# Mutating a minibinder against a flavodoxin domain protein

The target was a flavodoxin domain-containing protein from Bacillota, possibly one domain of it: MKMPLVLFRSYYGSTLQYAQWLAQSLSCPCFDVRKVPKSALIHHDPIVFGGGLYAGKMAGASALLREEALLLDKHLVVFTVGASDPTDTSKYAQLIEKTFSPALRAQTAFFHLRGNLEYSKMSFQHRTMMKLLKKMVEKMPPQQRSQEDQDILSTFGVDTYFVDESALAPILDHIKTL

The starting design was a 74-residue minibinder: SDREEILEDAMELFALFREEREKFEKDEDEGEDGEDDDDDDEDASAWDYEELQKLSPPELVRAAKNAFWQYFDV

Predicted complex (target, then binder):
Amino acid sequence: MKMPLVLFRSYYGSTLQYAQWLAQSLSCPCFDVRKVPKSALIHHDPIVFGGGLYAGKMAGASALLREEALLLDKHLVVFTVGASDPTDTSKYAQLIEKTFSPALRAQTAFFHLRGNLEYSKMSFQHRTMMKLLKKMVEKMPPQQRSQEDQDILSTFGVDTYFVDESALAPILDHIKTL
Amino acid sequence: SDREEILEDAMELFALFREEREKFEKDEDEGEDGEDDDDDDEDASAWDYEELQKLSPPELVRAAKNAFWQYFDV
């Protein structure tokens, strides 16, 4: 029985937090995917990769997929971390199809986790996008606003902490079957 | 009008989204200088002025929400 390896790419910390909790639970090494030694990739199985979602793309995926030939001989588990509701699966299906080859997709388990939305840590550009969105929602007639729109108005500028260690249970359960 | 103001806000939001996406693409591709076809992401051009101009206020808000949630990562 080989030891797992956890890899991650995290810009704002939530993906790193999930990766660290997984590695602790699995008693295994944890590396940023851009800094992982090749020997770790060769000698560990399963490979668990966590990529944060940024601008509609999965962070770290290019670095991971340079090693596709090696990964095809492994059990690969992938999780995403994003601000969107993880139960809205249509967005994730398109992302996965765009990012992973058919061969790799066929043998990879995918999971989608939610990360923190921390207004206080956003860059000026990020806060400007949020402010513009808020202005647009405010100008829309109230009866046309979805619940998500109301949540945008009510939580504007408030740090929201969605990171949840218990969300890792399905991933850990899956790894037990490998 | 409110519609025109919503359209202007949407245009600015999508311009920021495209700029941040390009920065992300560059950062993710460090060590690869041949990025000729890597920036050919048709999603980035899907919401130009002519297409946004055709949308109603609820549609503009929906498009902006989709870009916002794609943009904010963790």

Binder helices 1 and 4 lay against a hydrophobic helical face of the target, formed by Met129, Leu132, Leu133 and Met136 and edged by Lys135 and Lys139. The site extended across the target's Tyr54–Gly60 loop to Tyr11, while the binder's C-terminal tail lay near target Leu53 and Leu117. All structures and outcomes described here were computed, not measured.

## 1. Asp9→Leu + Phe72→Leu + Asp73→Gly

Binder Asp9 had packed against target Leu132 and Met136 and formed salt bridges with Lys135 and Lys139. In the tail, Phe72 touched target Leu117 and Met122, and Asp73 made a backbone hydrogen bond with target Leu53.

Predicted binding improved, and this design became the running best. Leu9 rested on target Lys135 and Met136, Leu72 additionally reached Ala83 and His126, and Gly73 made only glancing contact. Shedding partly buried charges and loosening the tail may have outweighed the lost polar bonds, although no mutation was tested alone.

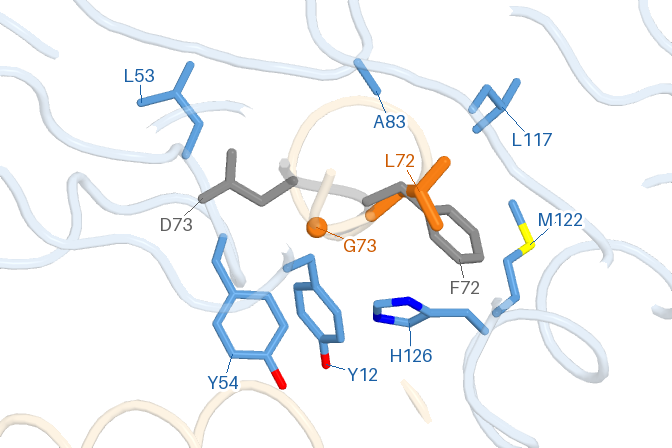
Phe72→Leu and Asp73→Gly near target Leu53, Ala83, Leu117 and His126, with old side chains gray, new ones orange and target residues blue. The close-ups each come from a single predicted structure, whose polar contacts are dashed; the text goes by what most predictions agree on, which may be fewer bonds.

## 2. Ala10→Val + Arg21→His + Tyr71→Gln

Binder Ala10 sat against target Met136, Arg21 hydrogen-bonded to the backbone of target Ala55, and Tyr71 covered Ala55 and Gly56.

The modelled interface deteriorated. Val10 kept its partner, but His21 lost the hydrogen bond and leaned on target Lys57. Gln71 gained a backbone bond to Ala55 while leaving Gly56. Histidine's shorter reach and the missing tyrosine ring may both have loosened the hold on this loop.

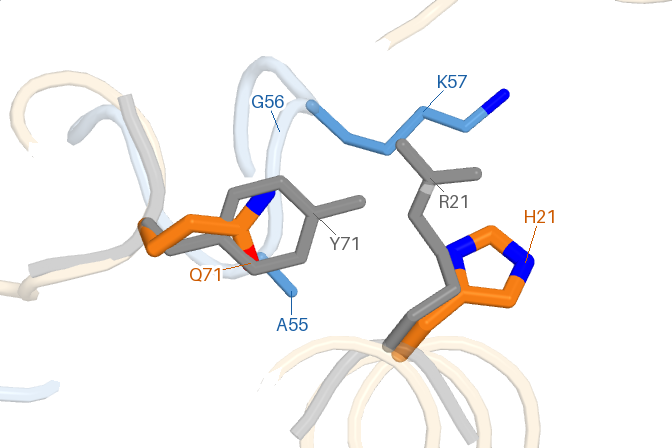
Tyr71→Gln and Arg21→His beside target Ala55, Gly56 and Lys57.

## 3. Ala10→Tyr + Leu13→Met + Glu20→Asn

Starting again from the running best, this round altered binder Ala10, against target Met136; Leu13, among target Met129, Leu132 and Leu133; and Glu20, hydrogen-bonded to target Tyr54.

Predicted binding was sharply reduced. Tyr10 found no additional partner, Met13 lost target Leu133, and Asn20 exchanged Tyr54 for Gln125. A bulky ring in alanine's place may have displaced the helix, though either lost contact could also have mattered.

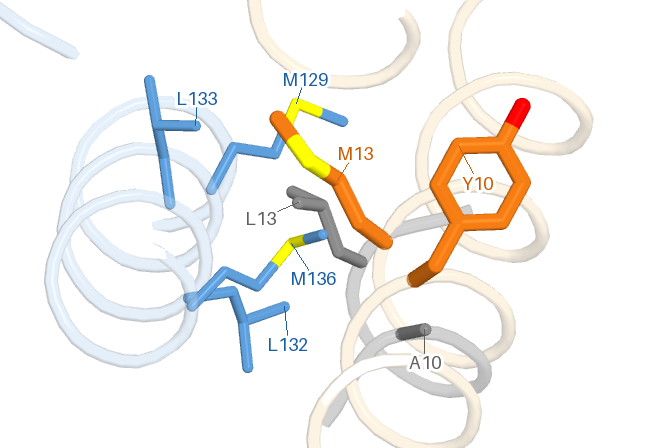
Leu13→Met and Ala10→Tyr against target Met129, Leu132, Leu133 and Met136.

## 4. Pro58→Ala + Tyr71→Leu

Binder Pro58, in helix 4, only grazed target Met140 and Gln144, whereas Tyr71 lay on target Ala55 and Gly56.

The variant was expected to be a weaker binder. Ala58 remained peripheral. Leu71 reached target Tyr54, His126 and Met129 but left Gly56, and binder Gln70 lost its backbone bond to that glycine. A flat ring may suit this stretch of exposed backbone better than a branched side chain.

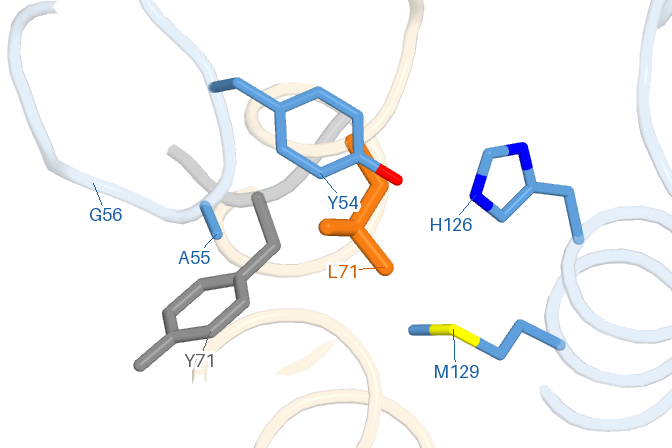
Tyr71→Leu among target Tyr54, Ala55, Gly56, His126 and Met129.

## 5. Glu12→Met + Phe17→Leu + Arg21→Phe

Along binder helix 1, Glu12 touched target Leu132, Phe17 touched Met129, and Arg21 bonded to the Ala55 backbone.

Together these mutations were predicted to diminish binding. Met12 and Leu17 kept the same partners, while Phe21 packed on target Ala55 but could offer no side-chain hydrogen bond. Binder Asp27 also lost target Tyr11 and Arg34. The added hydrophobicity apparently did not compensate for these losses.

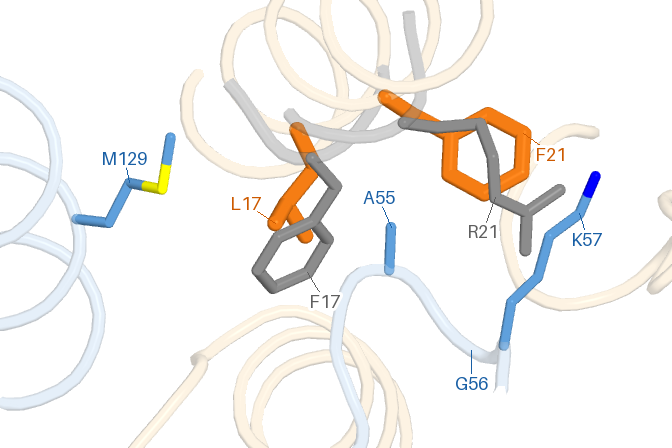
Arg21→Phe and Phe17→Leu near target Ala55, Lys57 and Met129.

## 6. Phe68→Leu + Gln70→Ala + Val74→Met

Binder Phe68 contacted target Met129, Met130 and Leu133, and Gln70 bonded to target Gly56 through its backbone. The terminal Val74 nestled against target Val81–Ala83, Gly115 and Asn116.

Predicted binding was essentially unchanged, so the running best was retained. Leu68 preserved the hydrophobic contacts, Ala70 shifted its backbone bond to target Tyr54, and Met74 moved toward Tyr11 and Gly52–Tyr54. The tail seemed able to settle in more than one way.

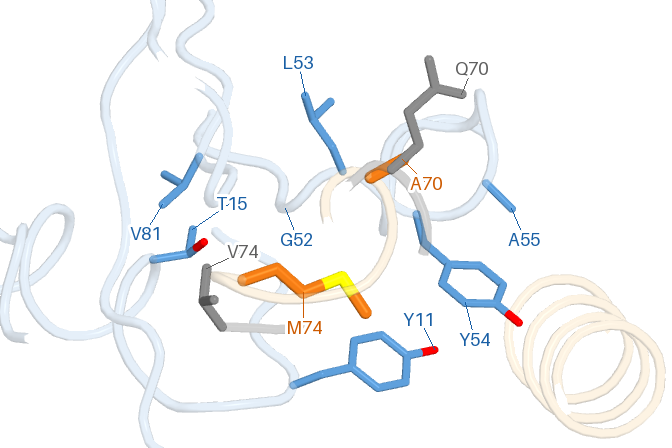
Val74→Met and Gln70→Ala near target Tyr11, Leu53, Tyr54 and Val81.

## 7. Ala10→Arg + Arg21→Glu

Charges were introduced or reversed at binder Ala10, which faced target Met136, and Arg21, which bonded to the target's Ala55 backbone.

The result was a poorer modelled interface. Neither new residue held a stable target contact, and binder Leu13 lost target Leu133. Arginine was probably too large and polar for position 10, while glutamate cannot donate a hydrogen bond to a backbone carbonyl.

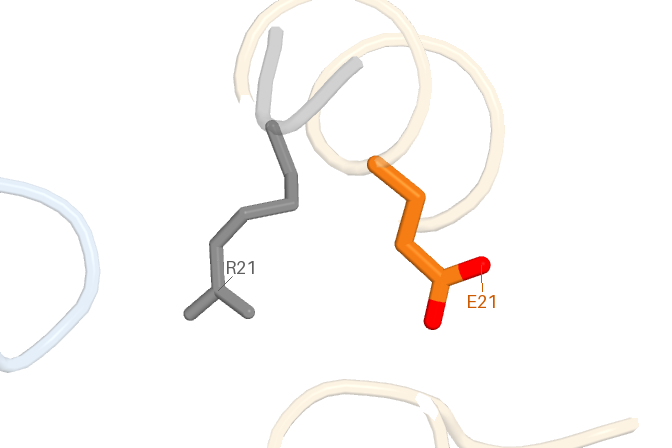
Arg21→Glu, with the old binder superimposed on the new pose and no target residue near enough to draw.

## 8. Leu16→Val + Gly73→Asn

Binder Leu16 packed against target Thr128 and Met129, and Gly73 brushed target Tyr12, Leu53, Tyr54 and His126.

Predicted binding was reduced. Val16 traded target Thr128 for Gln125, and Asn73 packed on both tyrosines, while neighbouring binder Val74 lost target Asn116. Valine is shorter and less favourable in helices than leucine, and a side chain at position 73 may have constrained the tail.

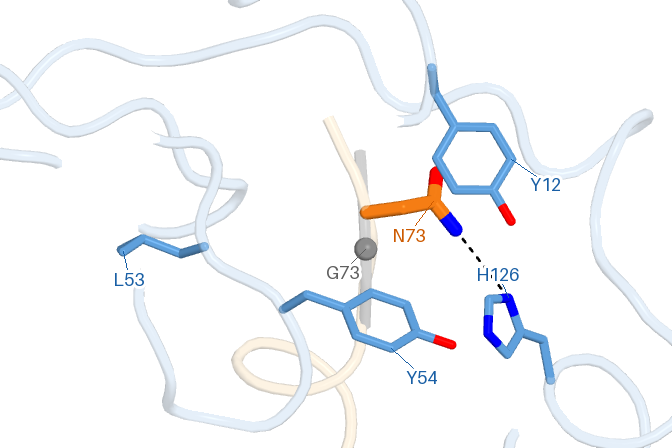
Gly73→Asn beside target Tyr12, Leu53, Tyr54 and His126.

## 9. Phe17→Ala + Asp27→Ser + Trp69→Phe

Binder Phe17 rested on target Met129, and Asp27 met Tyr11 and Arg34. Trp69 packed against target Ala83 and Leu117 and hydrogen-bonded to Glu148.

This combination was expected to bind more weakly. Ser27 kept its partners and gained a hydrogen bond to Tyr11, but Ala17 scarcely reached Met129. Phe69, lacking the indole NH, gave up tryptophan's contacts for target Phe156. The shrinking of these aromatic residues was the likelier cause.

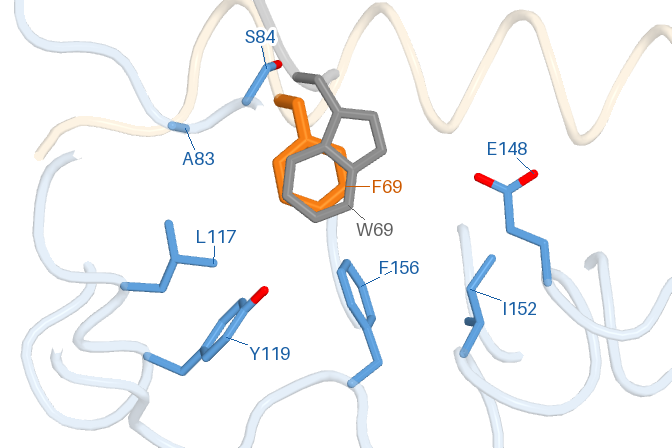
Trp69→Phe among target Ala83, Leu117, Glu148 and Phe156.

## 10. Phe17→Gly + Glu20→Pro

Binder Phe17 and Glu20 both touched target Met129, and Glu20 also bonded to target Tyr54.

The modelled interface deteriorated. Both replacements barely reached the target, and binder Phe24 lost target Ala55 and Lys57. Glycine and proline tend to destabilise helices, so the damage may have extended beyond the missing side chains.

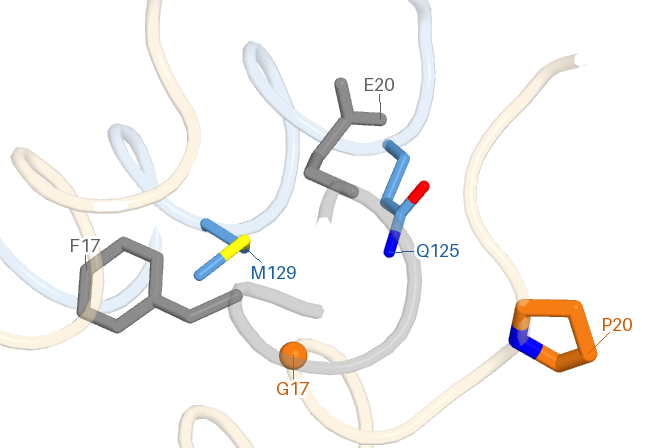
Glu20→Pro and Phe17→Gly near target Gln125 and Met129, with the old binder superimposed on the new pose.

## 11. Glu20→Asp + Asp27→Glu + Gln70→Ala

Binder Glu20 both packed on and bonded to target Tyr54, Asp27 contacted Tyr11 and Arg34, and the Gln70 backbone paired with target Gly56.

Although charge was conserved, predicted binding fell. Asp20 bonded to target Tyr54 and His126 but no longer packed on the tyrosine. Glu27 bonded to Tyr11 but lost Arg34, and Ala70 only skimmed the loop. Gln70→Ala had been tolerated alongside other mutations in round 6, which tentatively implicated the altered lengths of the acidic residues.

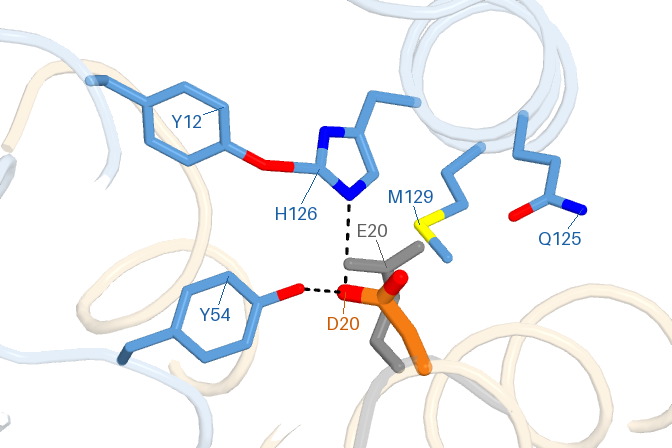
Glu20→Asp near target Tyr54, His126 and Met129.

## 12. Leu9→Trp + Lys65→Ser

Binder Leu9 touched target Lys135 and Met136. On helix 4, Lys65 formed salt bridges with target Glu148 and Asp149 and packed on Ile152.

The pair was predicted to boost binding and was carried forward as the new running best. Trp9 spread across target Leu132, Lys135, Met136 and Lys139, while Ser65 touched Leu133 and hydrogen-bonded to Asp149. Binder Glu20 also gained a bond to target His126. The broad indole plausibly covered the lysines' aliphatic stems, and serine may have allowed closer approach, but their contributions were not separated.

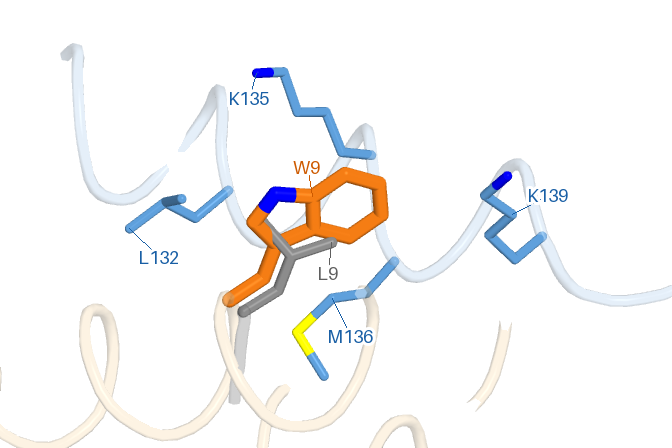
Leu9→Trp against target Leu132, Lys135, Met136 and Lys139.

## 13. Glu20→Asp + Ser65→Arg + Tyr71→Leu

In the updated running best, binder Glu20 bonded to target Tyr54 and His126, Ser65 to Asp149, and Tyr71 to the Ala55 backbone.

This variant was expected to be a much weaker binder. Arg65 formed a salt bridge with target Asp149, but Asp20 lost Tyr54, and Leu71 lost both its backbone bond and its packing on Gly56. As in rounds 4 and 11, a poorer fit to this target loop was a plausible cause, so arginine could not be blamed alone.

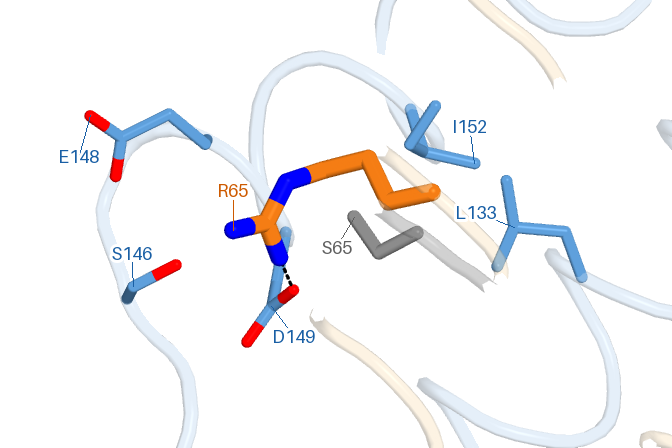
Ser65→Arg near target Leu133, Glu148, Asp149 and Ile152.

## 14. Asp27→Met + Glu42→Ile + Arg62→Lys

Binder Asp27 contacted target Tyr11 and Arg34. Glu42, in a loop, formed a salt bridge with target Lys98, and Arg62 engaged target Ser146 and Asp149.

Predicted binding held steady, and the mutations were not kept. Ile42 and Lys62 had no persistent partners, whereas Met27 retained its contacts and added target Tyr54. The lost salt bridges probably contributed little, unless the new packing offset them.

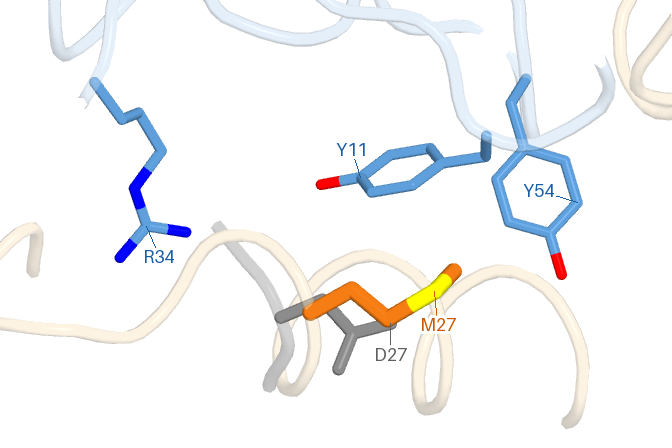
Asp27→Met beside target Tyr11, Arg34 and Tyr54.

## 15. Glu12→Gln + Phe24→Tyr + Val74→Thr

Binder Glu12 touched target Leu132, and Phe24 lay across the target loop from Tyr54 to Ala59. Val74 packed near target Ala83 and Gly115, its backbone bonded to Ser14.

The modelled interface neither improved nor deteriorated appreciably, leaving the running best in place. Gln12 kept Leu132, Tyr24 exchanged target Met58 for Tyr11, and Thr74 packed less extensively but retained the Ser14 bonds. Similar side-chain shapes probably preserved the fit.

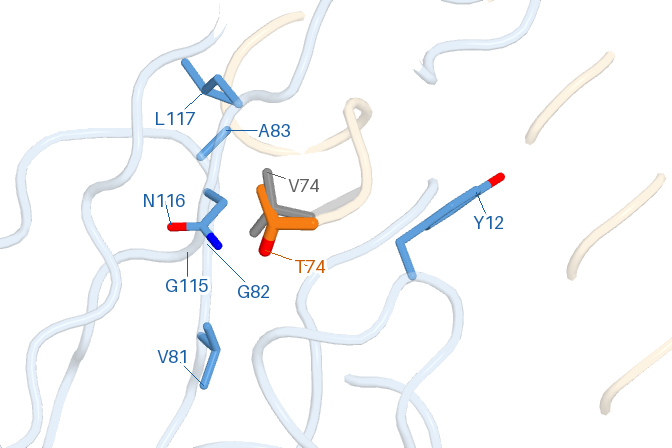
Val74→Thr near target Val81, Ala83, Gly115 and Leu117.

## The final design and what the target favours

The best design was that of round 12, carrying Asp9→Trp + Lys65→Ser + Phe72→Leu + Asp73→Gly. Its interface was confidently modelled, and its predicted binding was far stronger than that of the starting design.

Final sequence: SDREEILEWAMELFALFREEREKFEKDEDEGEDGEDDDDDDEDASAWDYEELQKLSPPELVRAASNAFWQYLGV

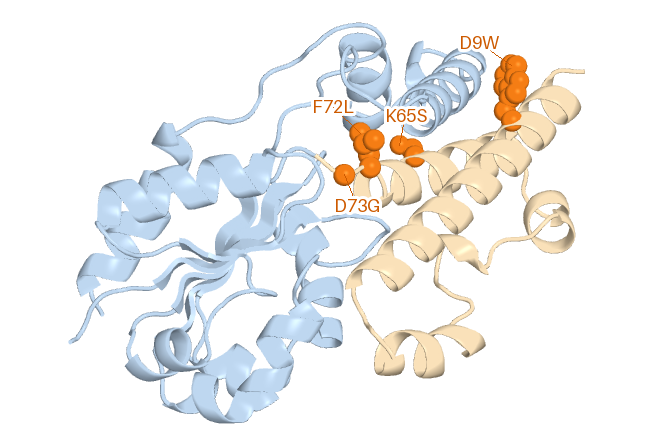
The final complex, with the target pale blue, the binder pale orange and side chains differing from the start as orange spheres.

Because mutations were combined, individual preferences remained inferences. Against the target's Met129–Lys139 face, the predictions favoured a broad aromatic at binder position 9, a small alanine at 10, leucines at 13 and 16, and phenylalanine at 17. Around the target's Tyr54 loop, they favoured Glu20 and Arg21 as long hydrogen-bonding side chains, with aromatic rings at 24 and 71. Elsewhere, they favoured a small polar Ser65, Trp69 against target Ala83 and Leu117, and a Leu72–Gly73 tail. Binder positions 42, 62, 68 and 74 appeared more tolerant.

The predictions argued against enlarging binder Ala10, shortening Glu20, replacing Arg21 or Tyr71, shrinking Phe17 or Trp69, and placing glycine or proline within helix 1. Overall, they favoured close packing and a preserved fit to the target's Tyr54 loop over additional salt bridges.